The nanobody covered a mostly helical face of a bacterial carrier domain-containing protein, where a hydrophobic patch lay beside a run of glutamates and a short loop.

Target sequence: MQKFLETMADIFEVDVEDLDMSVPFRDVEAYDFDSLKGFAIICAFEEEYGKEVSVDTFLECKTLADLYALTGLEG

Starting nanobody: QVQLVESGGGLVQAGDSLTLSCAASGRTSGIRRMGWFRQHPGKEREFVASIHTIYGWTYYADSVKGRFTISRDDVKNMVYLQMNSLKPEDTAVYYCAALEARRVGGYLRLTAYWGQGTQVTVSS

A model of the two together, with the target as the first chain:
Amino acid sequence: MQKFLETMADIFEVDVEDLDMSVPFRDVEAYDFDSLKGFAIICAFEEEYGKEVSVDTFLECKTLADLYALTGLEG
Amino acid sequence: QVQLVESGGGLVQAGDSLTLSCAASGRTSGIRRMGWFRQHPGKEREFVASIHTIYGWTYYADSVKGRFTISRDDVKNMVYLQMNSLKPEDTAVYYCAALEARRVGGYLRLTAYWGQGTQVTVSS
């Protein structure tokens, strides 16, 4: 969990304390989400968890909790 | 740091084909994805295509599926965008992008790099 949160904070350029696992991350103004950040998240899954995440699967995820579920940890 | 240089843009007519190239140089060993974005006048950049540098996984925007093909030469650190059946709405500045993944003190850090862009103009 902690590595996941630190990676997301790095991608969104915020502090870990500013992450909310339950809020749609595309709606949080401070995260300033765009498609490049989306591909950075997909890349992080490939690098950190060895998990291929299709763009279609990523588009179905709304919250950081949804993304964390894709790691297969505590699933 | 990573440097990206695009080439291959130009003026073509509708129905023509064009190949864009992107050369990556510098600290390239950590690059895990490369791709193309484009920017129409007065609009934000939009995604076009991407390729994973290790696994070869590709993804395309719906507007270019079946017409554009992304490919990579990993020995030369080159990425290509083959654009077929070009339409006037494909007119844009095309940017190469790369995502670098590095580990710093056990943490994964992801850094984005952009090229300076190459103009593609498709006349009717």

All structures and outcomes here came from computational prediction, and nothing was measured. Numbering runs sequentially along each chain, not by an antibody scheme. Every substitution was in the nanobody, and each mutant was compared with the baseline, the best design up to that point.

## Mutant 1: positions 52, 59, 110

The substitutions were H to N at position 52, Y to R at 59 and L to A at 110. H52 had hydrogen-bonded to target E46, Y59 had rested on target V55, and L110 on target I11, A40, C43 and A44. Predicted affinity decreased sharply. No reliable pose emerged, though alanine plausibly left the hydrophobic patch underfilled.

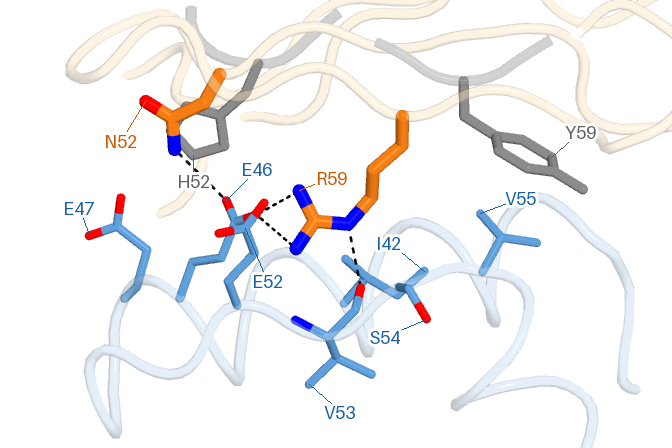
Y59R and H52N near target E46 and V55, with old side chains gray, new ones orange and target residues blue. The close-ups each come from a single predicted structure, whose polar contacts are dashed; the text goes by what most predictions agree on, which may be fewer bonds.

## Mutant 2: positions 59, 109, 110

This mutant combined Y to Q at position 59, R to E at 109 and L to T at 110. Besides the nonpolar contacts of Y59 and L110, this changed R109, which had formed a salt bridge with target D10. It was predicted to bind worse. Its placement was uncertain, but glutamate beside D10 could have turned attraction into repulsion.

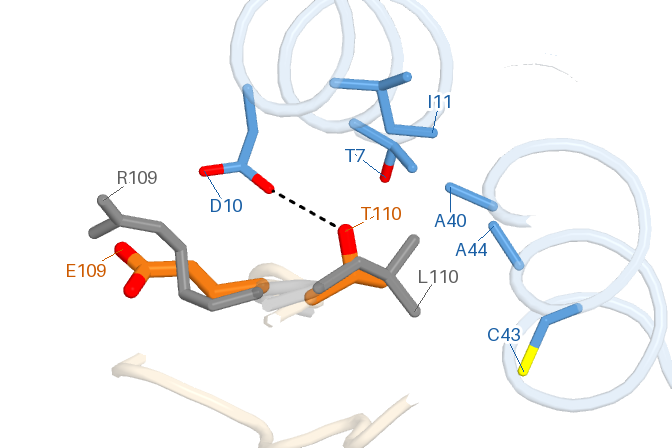
L110T and R109E with target D10, I11, A40 and C43.

## Mutant 3: positions 59, 99, 109

Next came Y to P at position 59, L to E at 99 and R to K at 109. L99 had lain against target F39 and A40, between-chain contacts as nonpolar as that of Y59 with V55, while R109 had paired with D10. The calculation strongly disfavored the mutant and gave no dependable structure. Burying a carboxylate or putting proline in a strand may have been costly.

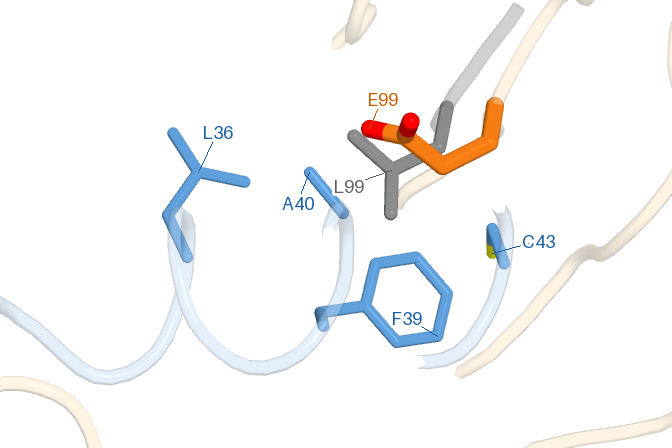
L99E with target L36, F39, A40 and C43.

## Mutant 4: positions 106, 107, 109

CDR3 received G to L at position 106, Y to W at 107 and R to L at 109. These residues had respectively grazed target K3, contacted E6 and paired with D10. The mutant was predicted to bind much worse. Without a trustworthy pose the cause stayed open, although leucine could not preserve the salt bridge.

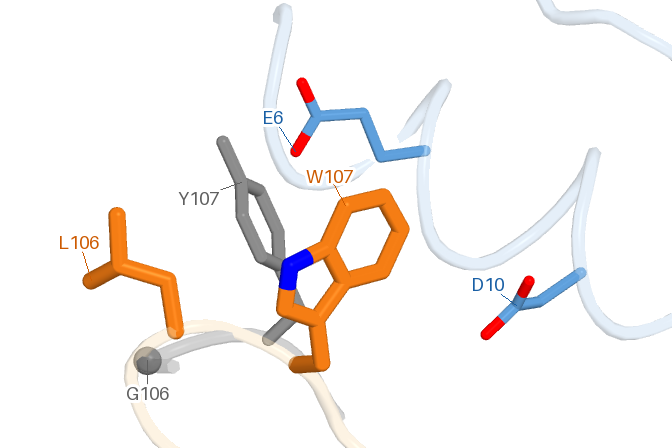
Y107W and G106L with target E6 and D10.

## Mutant 5: positions 59, 107, 112

Here the changes were Y to K at position 59, Y to K at 107 and A to L at 112, whose partners on the target had been V55, E6 and L36. Predicted affinity decreased. The complex could not be modelled reliably, so lost aromatic packing was only one possible explanation.

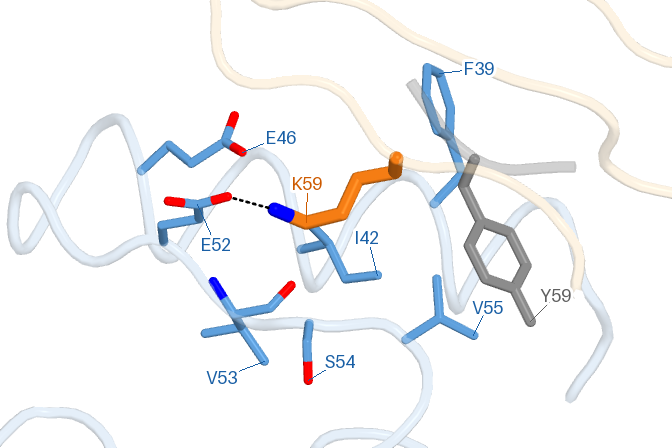
Y59K with target I42, E52 and V55.

## Mutant 6: positions 33, 59, 103

This one carried R to K at position 33, Y to M at 59 and R to H at 103. R33 had touched target F39 and formed a salt bridge with E46, and Y59 had covered V55. R103 had bonded to the backbone of target E47 and paired with E48. The mutant was predicted to bind better and became the baseline.

K33 kept the old contacts and added packing against target C43 and E46. M59 reached target I42 as well as V55, and H103 hydrogen-bonded to E48. Nanobody F37 also gained target S35 and F39. Slimmer side chains may have allowed closer seating, but no single substitution could be credited.

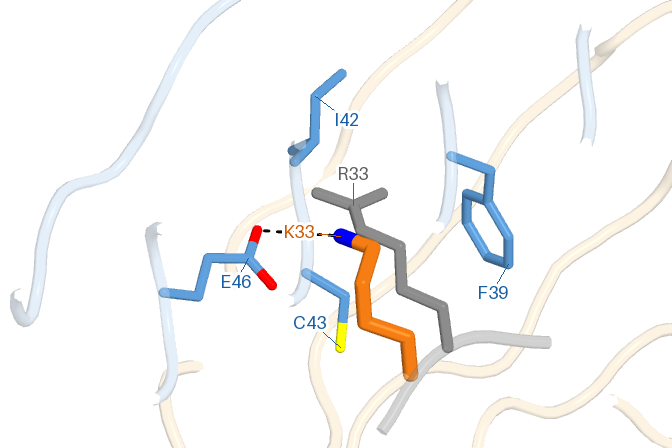
R33K with target F39, I42, C43 and E46.

## Mutant 7: positions 50, 99, 108

The substitutions were S to I at position 50, L to F at 99 and L to V at 108. S50 and L99 had both touched target F39, L99 also A40 and C43, while L108 had lain along A44, E47 and E48. A large decrease in predicted affinity followed. No convincing pose was found, though crowding around F39 was a possibility.

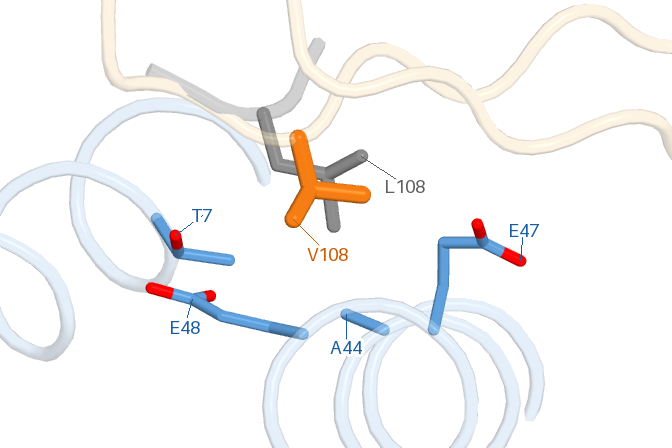
L108V with target A44, E47 and E48.

## Mutant 8: positions 33, 50, 59

K to W at position 33 was joined by S to I at 50 and M to D at 59. K33 had paired with target E46, S50 had touched F39, and M59 had covered I42 and V55. The calculation disfavored this mutant. W33 and I50 still contacted F39, but the salt bridge was gone and D59 only skimmed V55. Losing both charge pairing and nonpolar coverage probably mattered.

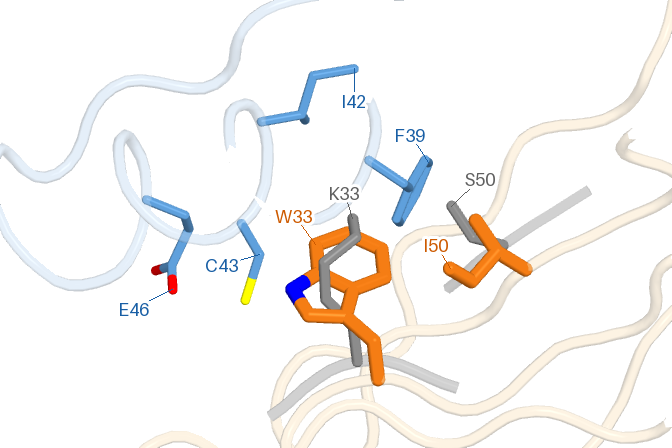
K33W and S50I with target F39, C43 and E46.

## Mutant 9: positions 33, 108

The changes were K to Y at position 33 and L to F at 108, replacing the partner of target E46 and the leucine along A44, E47 and E48. The mutant was predicted to bind far worse. No pose was credible, but tyrosine, like tryptophan, lacked the charge to pair with E46.

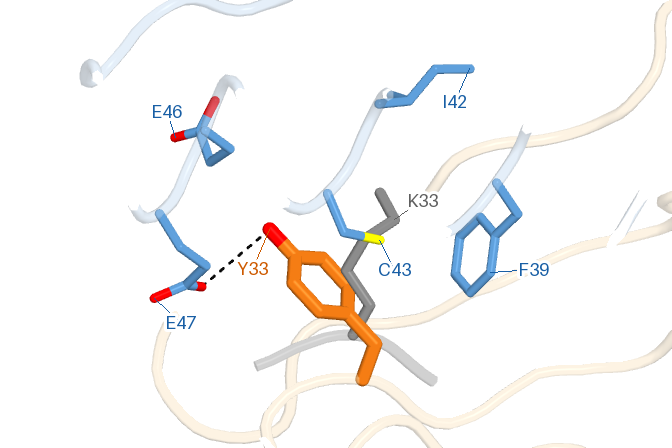
K33Y with target F39, C43 and E46.

## Mutant 10: positions 99, 109, 110

This mutant had L to Y at position 99, R to L at 109 and L to Y at 110. The leucines had shared target A40 and C43, and R109 had paired with D10. It was heavily disfavored by the calculation. The structure was too uncertain to interpret, though buried hydroxyls or the lost charge might have contributed.

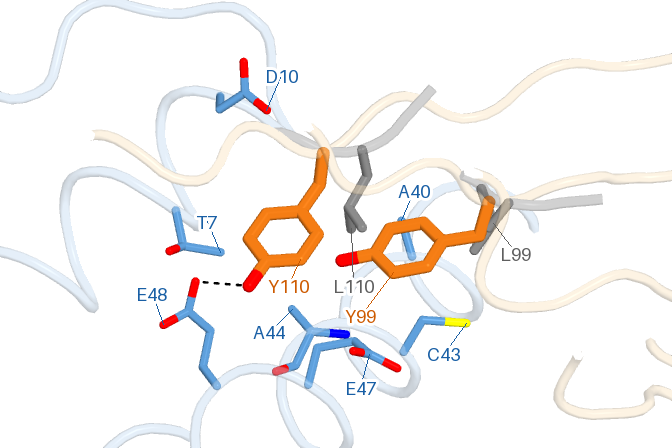
L110Y and L99Y with target A40, C43 and A44.

## Mutant 11: positions 99, 108, 110

The substitutions were L to V at position 99, L to I at 108 and L to F at 110. On the target, L99 had touched F39, A40 and C43; L108 had touched A44, E47 and E48; and L110 had touched I11, A40 and C43. Predicted affinity increased, making this the baseline.

V99 kept its predecessor's contacts, while I108 only brushed target E48. F110 spread across target T7, I11, C43, A44, E47 and E48, and its backbone hydrogen-bonded to D10. The ring seemed to take over surface that position 108 had given up, so the substitutions may have worked as a set.

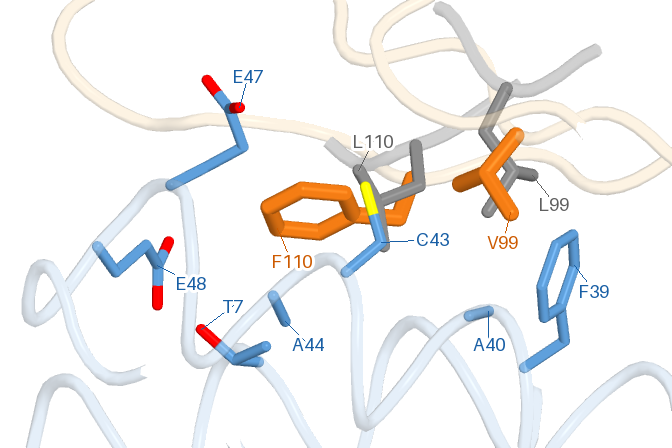
L110F and L99V with target T7, F39, C43 and A44.

## Mutant 12: positions 52, 55

CDR2 received H to N at position 52 and Y to R at 55. H52 had leaned on target E46 and hydrogen-bonded to E47, whereas Y55 had scarcely reached E46. The calculation favored the mutant, and it became the baseline.

N52 hydrogen-bonded to target E46, and nanobody A101 gained contact with E47. R55 merely grazed target E46 and G50, though its charge may have suited the acidic surroundings. N52 had also appeared in mutant 1, suggesting that the accompanying changes or the different background explained that result.

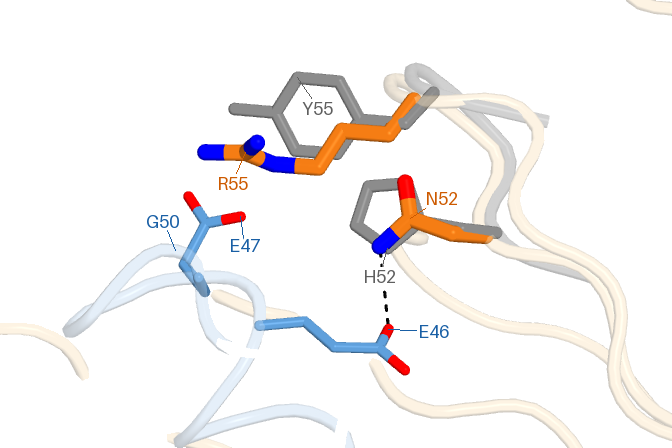
H52N and Y55R with target E46, E47 and G50.

## Mutant 13: positions 32, 97, 113

Next were R to E at position 32, A to G at 97 and Y to F at 113. R32 had formed a salt bridge with target E47, A97 had touched F39, and Y113 had grazed L36. Predicted affinity decreased steeply. E32 now sat near the like charge of target E47, and G97 hardly reached F39. Repulsion was a likely contributor.

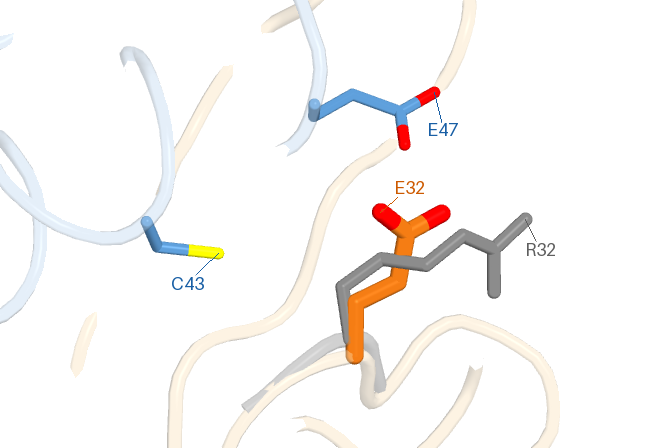
R32E with target C43 and E47.

## Mutant 14: positions 97, 110, 113

This mutant combined A to L at position 97, F to R at 110 and Y to E at 113. A97 had touched target F39, F110 had spanned I11, C43 and their neighbors, and Y113 had skimmed L36. It was predicted to bind much worse. L97 added target L36, and R110 formed salt bridges with E47 and E48 but lost T7, I11 and C43. The new ion pairs apparently could not replace the ring's packing.

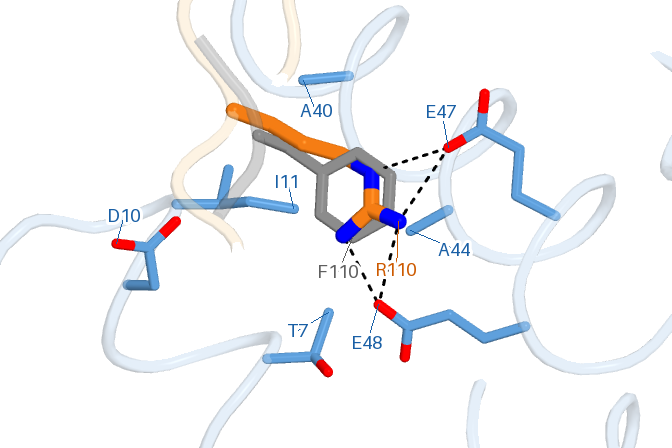
F110R with target I11, E47 and E48.

## Mutant 15: positions 32, 35, 113

The changes were R to H at position 32, G to T at 35 and Y to R at 113. R32 had paired with target E47, while G35 and Y113 had only brushed F39 and L36. The calculation strongly disfavored the result. H32 held target E47 by a hydrogen bond in place of the salt bridge. T35 met target F39, but nanobody S50 and A97 lost it, suggesting that threonine displaced its neighbors.

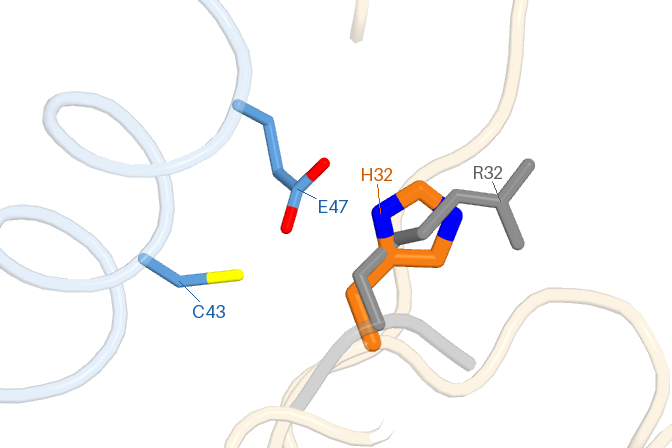
R32H with target C43 and E47.

## Mutant 16: positions 33, 59, 99

Starting residues returned through K to R at position 33, M to Y at 59 and V to L at 99. K33 had paired with target E46, M59 had covered I42, V53 and S54, and V99 had touched F39, A40 and C43. Predicted affinity decreased greatly. The pose shifted, R33 made no salt bridge with target E46, and L99 lost F39 and C43. The bulkier side chains may have prevented the earlier seating.

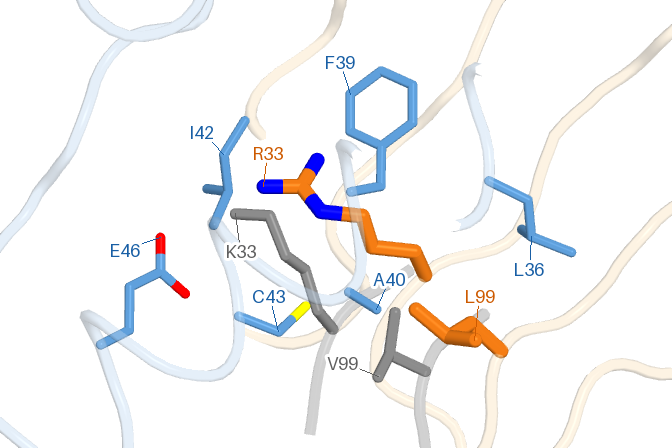
K33R and V99L with target F39, C43 and E46.

## Mutant 17: positions 33, 108, 110

These reversions were K to R at position 33, I to L at 108 and F to L at 110. K33 had paired with target E46, I108 had touched E48, and F110 had stretched from T7 to E48. The mutant was predicted to bind far worse. R33 kept the salt bridge and L108 regained target A44 and E47, but L110 packed only against I11 and A44. Reduced coverage at 110 was a plausible cause.

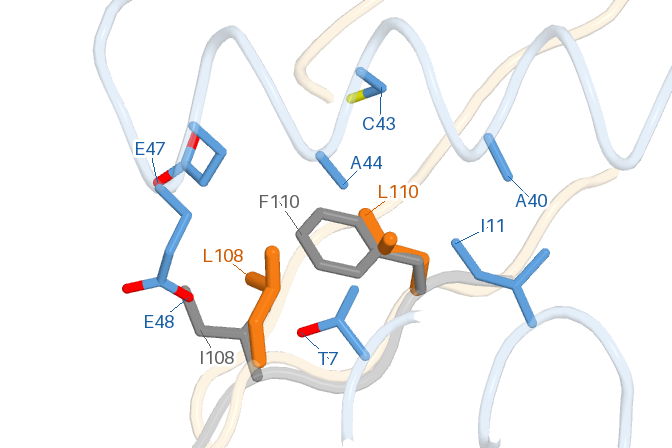
F110L and I108L with target I11, C43, A44 and E47.

## The overall best design

Mutant 12, which included the substitutions from mutants 6 and 11, was the best overall. It had a confidently modelled interface and was predicted to bind far better than the starting nanobody.

Final nanobody: QVQLVESGGGLVQAGDSLTLSCAASGRTSGIRKMGWFRQHPGKEREFVASINTIRGWTMYADSVKGRFTISRDDVKNMVYLQMNSLKPEDTAVYYCAAVEARHVGGYIRFTAYWGQGTQVTVSS

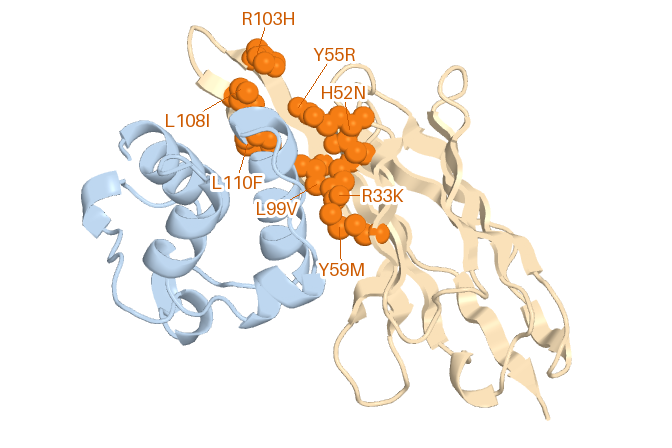
The final complex, with the target pale blue, the nanobody pale orange and side chains that differ from the start as orange spheres.

## What the predictions favored

Substitutions were always tested in groups, so preferences at individual positions remained inferences.

On the target's hydrophobic patch, the predictions favored compact V99 against F39, A40 and C43, aromatic F110 across I11, C43 and A44 with I108 beside it, and flexible M59 near I42. Nanobody F37, F47, A112 and W114 completed the coverage of target F39, V55 and L36.

Around the acidic edge, they favored positive residues facing target carboxylates: R32 with E47, K33 with E46 and R109 with D10. N52 supplied a hydrogen bond to E46, and R55 and H103 came along in favored combinations.

The predictions argued against acidic residues at nanobody positions 32, 59, 99 and 109, aromatics at 33 and 99, added bulk around target F39, and small or charged residues at 110. Overall, they favored close nonpolar packing in the center, with complementary charges at its rim.